User: The target is isopentenyl-diphosphate delta-isomerase from Bacteroidota.

Target sequence: MKPIQNVVLVNEQDVALGKMEKLEAHIKGQLHRAFSIFIFNTDGELLLQKRADEKYHSGGLWTNTCCGHPEPGEVITSAAAKRLNEEMGMLCDLKFGFKFLYKENVGNHLTEHEVDHVFFGISNNLPDINEDEVSAYRYVSWEELKDEMNDVPDTFTEWFKIIYEKAFDFFRVTEKFLSKSAA

Starting binder: NLSEEEKEEIKKEALKLIKNKTIEEIVKYVQKKVKEYGEDYLAFFVRTLFQNGYQDKASEIAKQALAAQ

Predicted structure:
Amino acid sequence: MKPIQNVVLVNEQDVALGKMEKLEAHIKGQLHRAFSIFIFNTDGELLLQKRADEKYHSGGLWTNTCCGHPEPGEVITSAAAKRLNEEMGMLCDLKFGFKFLYKENVGNHLTEHEVDHVFFGISNNLPDINEDEVSAYRYVSWEELKDEMNDVPDTFTEWFKIIYEKAFDFFRVTEKFLSKSAA
Amino acid sequence: NLSEEEKEEIKKEALKLIKNKTIEEIVKYVQKKVKEYGEDYLAFFVRTLFQNGYQDKASEIAKQALAAQ
């Protein structure tokens, strides 16, 4: 039995309005706070995860490195680092990139309606996946991913199809800034 | 490296240009500035636009600016 998880309900300006149980928020399509993580290696390849088949929605589909939801009162950067470690067995410095508002049906009568905090990291490490959550991983180049999106888009999650180009464009112009220490 | 004063000026410029100029005009402006201030200019300019809700335009500016390098 999994513990109940709440998400932070927000308005479009990312102002906290309250909380709601995670599944209920997705059933009702309520706008809530989320995070996405994009880890690139030093060759500029993006680390993808394949969602475990048992996930409540989008099981068996490829997506960005890691996603999740901060709980009420949780610092979002800590939530992102914790989730990355739980799902992918990775520790990586994460830098905030931008917020992204979206709403998409994700099947099984669920809607993702999120102010998504997008984080970036650079690592050459191989993940140690949690097989309860993640069934596979791979690093992909832009060219490989672009070709796959053209050829087999339905193997990817809905949110990843919306954000992947923006994430690559952001990373490629900012990667030297992301790799510099804050010295 | 960009000073904090330079970063603030880039932010003001980016937000002004995105409201008043075409993507082609912005790319040409940014490419000229990159020659003057280096690639950190492009990075901060594009980051500013992404962070202020201009993700689609920022992504296109990034594509075109990188393709010309």

Model: Every structure and binding outcome here is a computed prediction, with no experimental measurement behind it.

User: For the first step, how would you characterise the impact of A43F on the bound state?

Model: It is predicted to be destabilised, so the parent stays. Ala43, on the binder's third helix, rests against target Thr174, whereas phenylalanine also reaches Lys95, Phe170 and Phe177. However, binder Gln55 and Lys63 lose their packing against target Phe100 and Asp169, so the larger ring may unsettle the neighbouring helix.

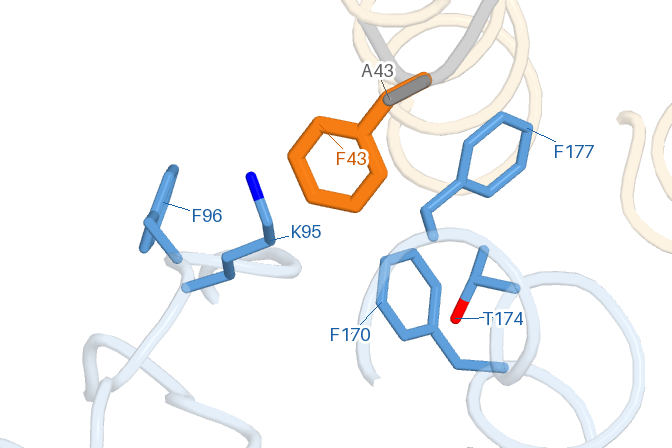
A43F near target Phe170, Thr174 and Phe177, with the old side chain gray, the new one orange and target residues blue. In every panel, a dashed line is a polar contact in that particular model; the discussion ignores those that don't recur across predictions.

User: With F44V+R47D, would the binder hold on more firmly?

Model: Yes, more firmly in the prediction, and this becomes the parent. Neither residue at binder position 44 makes steady contact. Arg47 lies against target Phe170, while aspartate only grazes it and Gly97. Binder Gln51 and Gln55 also lose aromatic contacts, so the interface doesn't explain the gain.

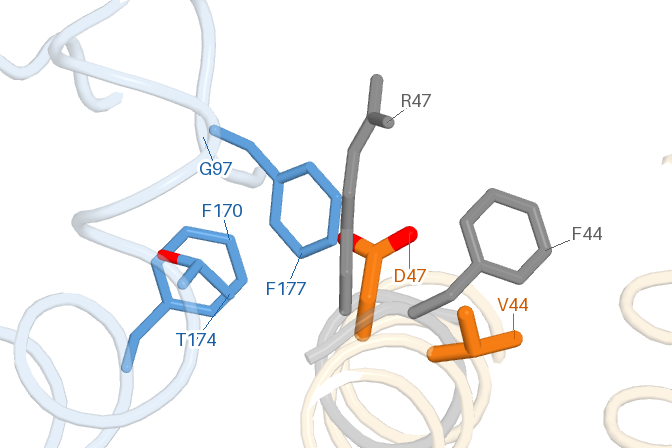
F44V+R47D near target Gly97, Phe170, Thr174 and Phe177.

User: Would you call the result of V46F+F50W+K63M a stronger or weaker binder?

Model: Much weaker, by prediction, with no reliable bound structure. In the parent, Val46 touches target Val173, Phe50 nestles among Phe98, Lys166 and Phe170, and Lys63 pairs with Glu165 and Asp169. Crowding and lost charge pairing could both contribute.

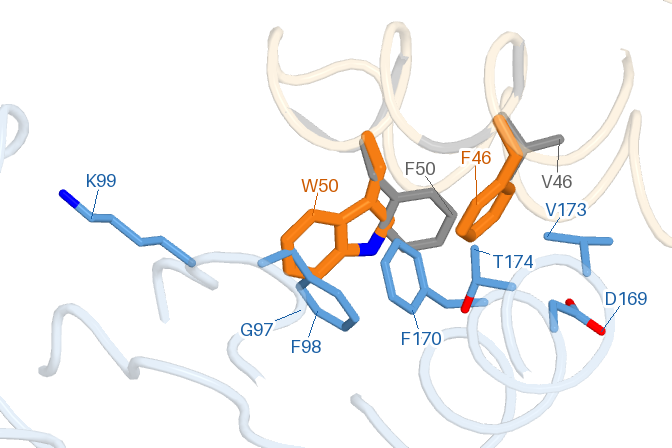
V46F and F50W near target Phe98, Phe170 and Val173.

User: Does Q51L+Q55W+K63A bring about stronger binding than the parent's?

Model: No, predicted binding weakens sharply, and the binder's placement is uncertain. Its Gln51 and Gln55 hydrogen-bond to the target strand's backbone at Gly97 and Lys99. The replacements are unlikely to reproduce those bonds, and alanine cannot keep binder Lys63's salt bridges.

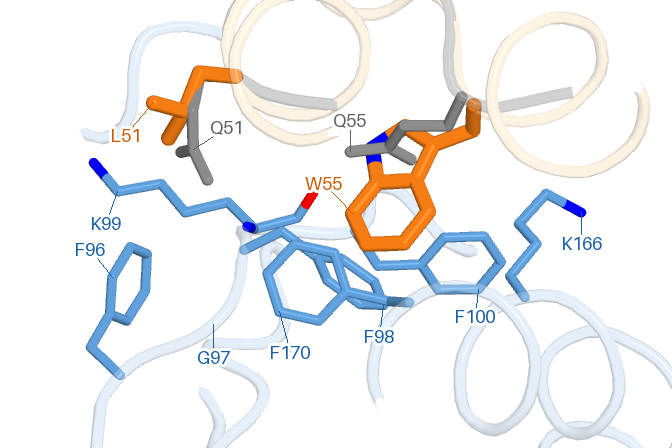
Q51L and Q55W beside target Gly97, Phe98 and Lys99.

User: Is binding better after L42E+Q55H+K63T, or not?

Model: Not. It is predicted to be far worse, with no dependable complex. Glutamate puts a charge where binder Leu42 covers hydrophobic target Val173, while Gln55 and the salt-bridging Lys63 are replaced too. No single mutation can be blamed.

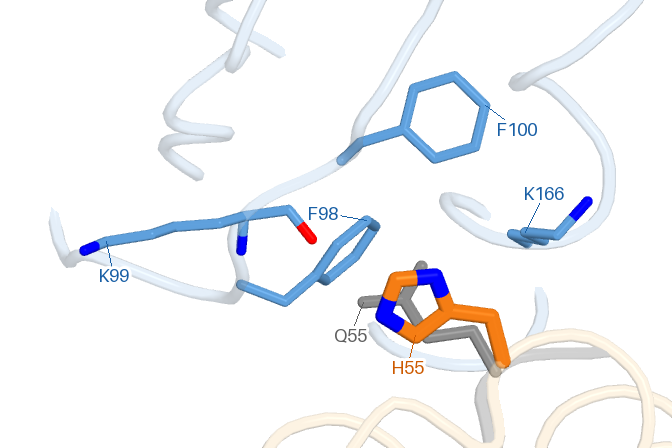
Q55H near target Phe98, Lys99, Phe100 and Lys166.

User: What does A43V+Q51D+A62P do to the bound state?

Model: It is strongly destabilised in the model, leaving no trustworthy arrangement. The parent's Ala43 sits against target Phe177, and its Ala62 skims Asp169 and Val173. Proline may distort the binder's fourth helix, and aspartate is probably ill-suited to Gln51's bond with target Gly97.

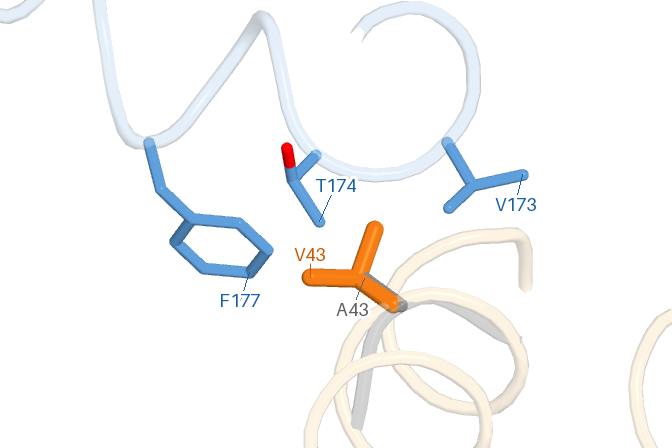
A43V near target Val173, Thr174 and Phe177.

User: Would F50Y+A62S give a firmer hold?

Model: No, a far looser one is expected, and the docking is unresolved. Each mutation adds just a hydroxyl. Burying one where binder Phe50 meets target Phe98 and Phe170 could be costly, though the serine's effect isn't separated.

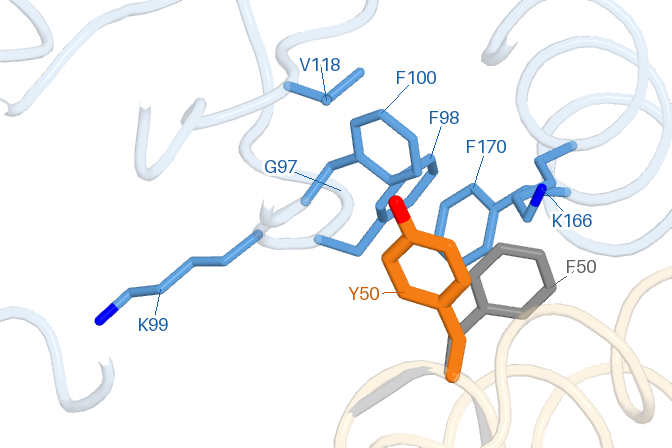
F50Y among target Phe98, Lys166 and Phe170.

User: Stronger or weaker with F50W+D56V+L66A?

Model: Much weaker, as computed, without a credible binding position. Besides enlarging binder Phe50, this removes Asp56's salt bridge to target Lys166 and shortens Leu66, which covers target Val173.

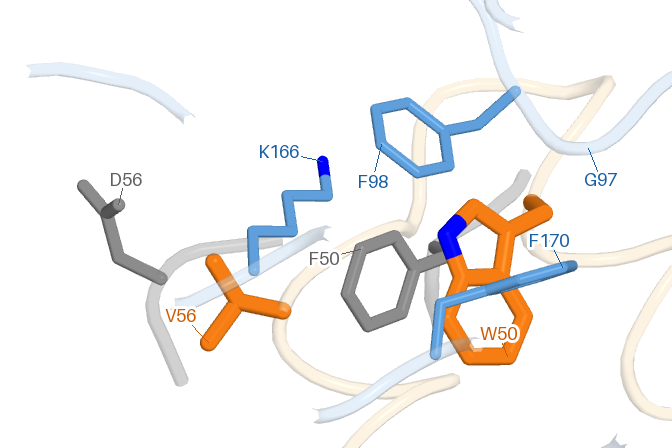
F50W and D56V near target Phe98, Lys166 and Phe170.

User: Does D56Y+S59G strengthen binding?

Model: No, modelled binding falls steeply, and no clear complex emerges. Tyrosine lacks binder Asp56's charge for pairing with target Lys166. Glycine gives up Ser59's hydrogen bond to target Asp169 and may loosen the fourth helix.

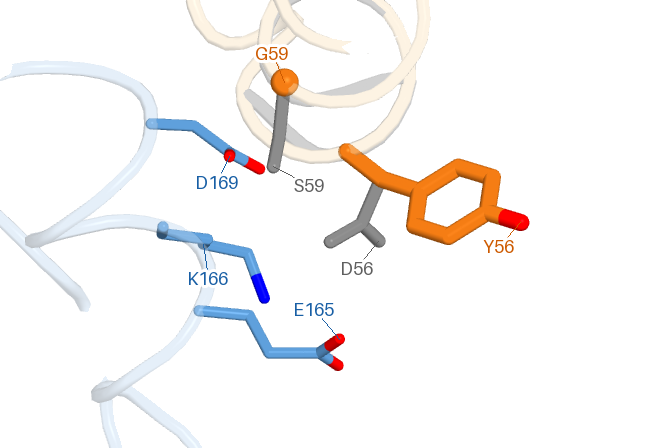
D56Y+S59G facing target Glu165, Lys166 and Asp169.

User: Is binding better after A43D+D56G+L66E?

Model: No, the prediction is far worse and the placement unreliable. Binder Ala43 and Leu66 face target Phe177 and Val173, nonpolar partners that probably suit acids poorly. The salt bridge to target Lys166 is also removed.

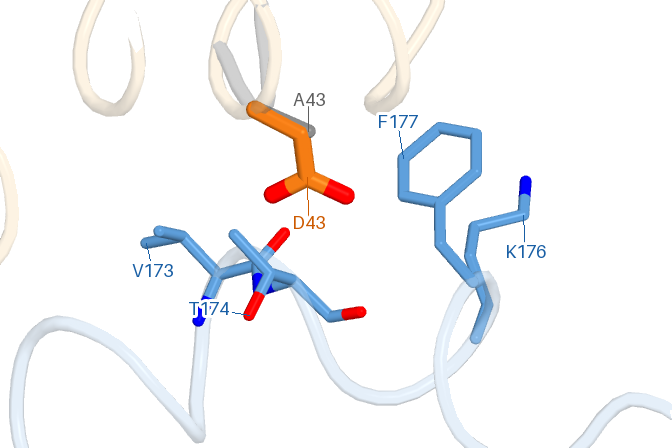
A43D near target Val173, Thr174, Lys176 and Phe177.

User: How does A43P+V46R+L66K affect the bound state?

Model: It is predicted to be greatly destabilised, with no convincing fit. Positive charges replace binder Val46 and Leu66, both hydrophobic partners of target Val173. Proline, replacing the alanine against target Phe177, may also bend the third helix.

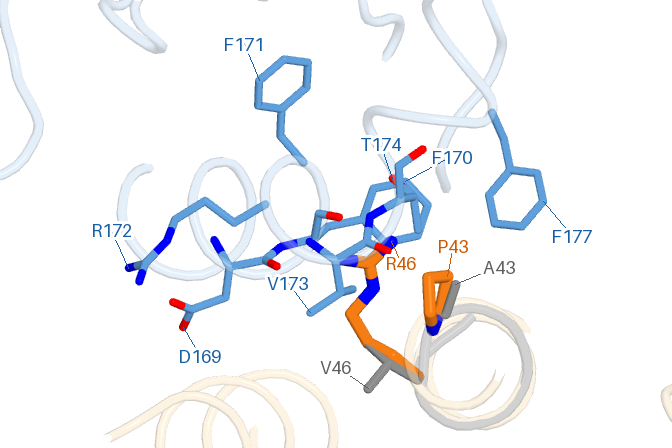
A43P and V46R near target Phe170, Val173 and Phe177.

User: Would L42M+Q55M+S59D hold the target more firmly?

Model: No, much less firmly by prediction, and the bound geometry is uncertain. The methionines alter contacts with target Val173 and Lys99. Aspartate replaces the serine bonded to target Asp169, so repulsion is a plausible cause, though not isolated.

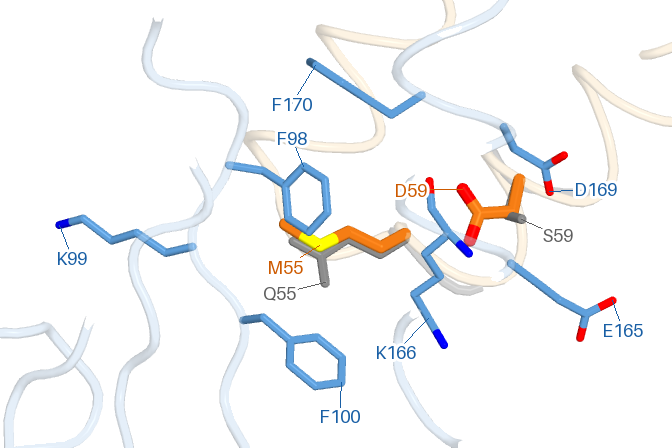
Q55M and S59D near target Phe98, Lys99, Lys166 and Asp169.

User: Does D47M make a stronger or weaker binder?

Model: Much stronger, the prediction says, and it becomes the parent. Where aspartate hardly reaches the target, methionine settles against Phe170, Thr174, Phe177 and Leu178. Binder Lys7 and Asp40 gain contact with target Phe177, and Gln51 regains target Phe98, although Ser59 leaves target Lys166. A flexible, uncharged chain seems to suit this greasy patch better than either charged residue tried.

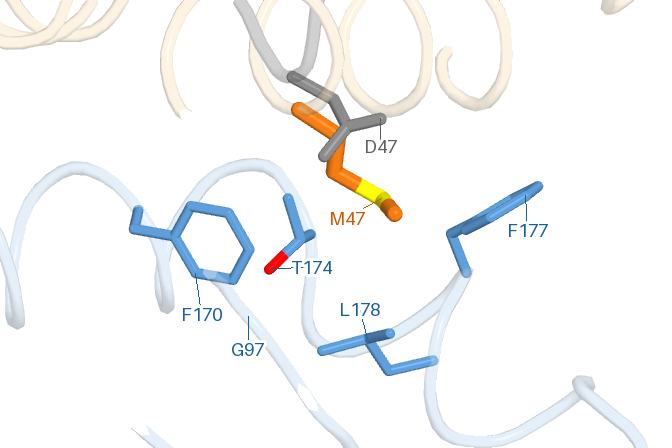
D47M near target Phe170, Thr174, Phe177 and Leu178.

User: Does F50V bring stronger binding?

Model: No, predicted binding drops sharply, with no reliable complex. Valine probably cannot fill the space among target Phe98, Lys166 and Phe170. Since the larger tryptophan and tyrosine also appear only in much weaker variants, this site seems to need a close fit.

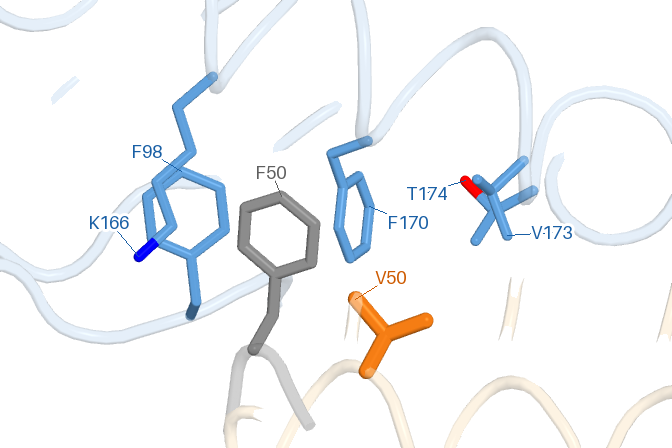
F50V among target Phe98, Lys166 and Phe170.

User: Is binding better after Q31L+N52G+Q55L, or not?

Model: Better, yes, as modelled, and all three carry forward. Binder positions 31 and 52 make no lasting target contact before or after. Leu55 trades glutamine's bond to the target Lys99 backbone for packing against Phe98 and Phe100, while still touching Lys166. That hydrophobic cover may explain the gain, though the other mutations could contribute. Binder Met47 meanwhile loses target Thr174 and Leu178.

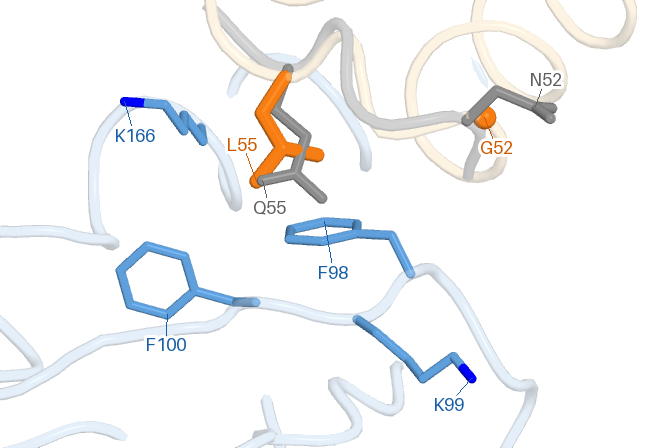
N52G and Q55L near target Phe98, Lys99, Phe100 and Lys166.

User: What is the impact of L55H+K63N on the bound state?

Model: It is destabilised in the prediction, so the parent stays. Binder His55 keeps leucine's partners and restores the bond to the target Lys99 backbone. But Asn63 only brushes target Asp169 and Arg172, losing lysine's salt bridge to Asp169. Either that loss or histidine's polarity could be responsible.

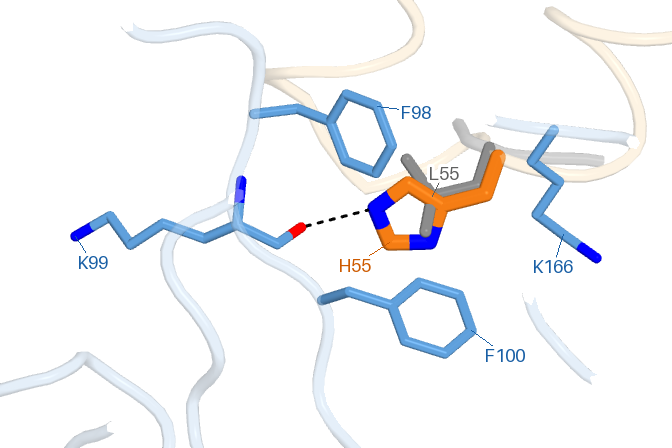
L55H near target Phe98, Lys99, Phe100 and Lys166.

User: Would A62D give a firmer hold?

Model: No, a far weaker one is predicted. Binder Ala62 rests against target Asp169, so aspartate brings two negative charges together, and they probably repel. Binder Lys7 and Asp40 leave target Phe177, Asp40 swaps its salt bridge from target Lys180 to Lys176, and Met47 regains target Thr174, suggesting the whole binder shifts.

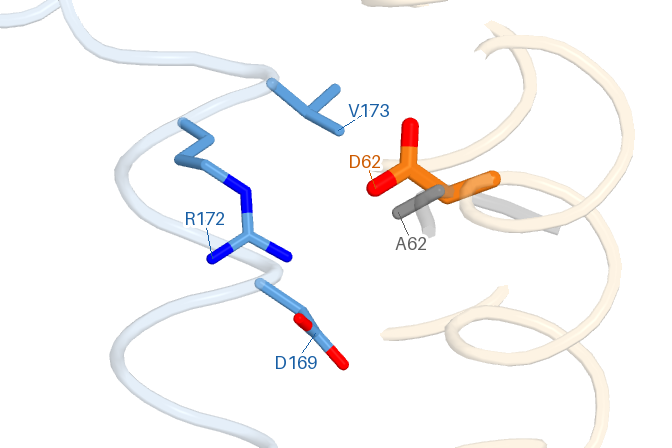
A62D near target Asp169, Arg172 and Val173.

User: Which design is best overall?

Model: The current parent, which carries Q31L+F44V+R47M+N52G+Q55L. It is predicted to bind far better than the starting design, with a confidently modelled interface.

Its sequence is: NLSEEEKEEIKKEALKLIKNKTIEEIVKYVLKKVKEYGEDYLAVFVMTLFQGGYLDKASEIAKQALAAQ

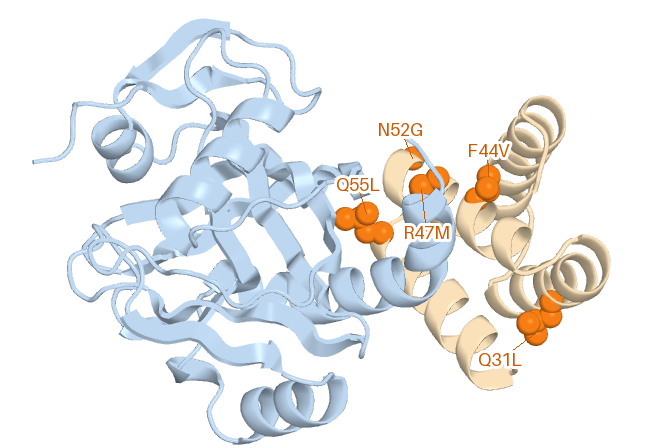
The final complex, with the target pale blue, the binder pale orange and side chains that differ from the start as orange spheres.

User: What does this target want from a binder?

Model: The predictions favor a hydrophobic centre, supplied by the binder's third and fourth helices. Phe50 fits between target Phe98 and Phe170, Met47 covers target Phe170 and Phe177, and Leu55 lies against target Phe98 and Phe100. Binder Leu42, Val46 and Leu66 surround target Val173, while Ala43 and Val44 meet target Phe177. Single mutations support Phe50 and Met47 most directly.

Around that centre, they favor matched polar partners: binder Gln51 with the target Gly97 backbone, Asp56 with target Lys166, Asp40 with target Lys180, and Ser59 and Lys63 with target Asp169.

They disfavor shrinking binder Phe50, bulk at position 43, and an acid at 62, beside target Asp169. On the weaker evidence of combined mutations, they also disfavor helix prolines, charges facing target Val173, larger rings at binder position 50, and giving up the salt bridges of binder Asp56 and Lys63.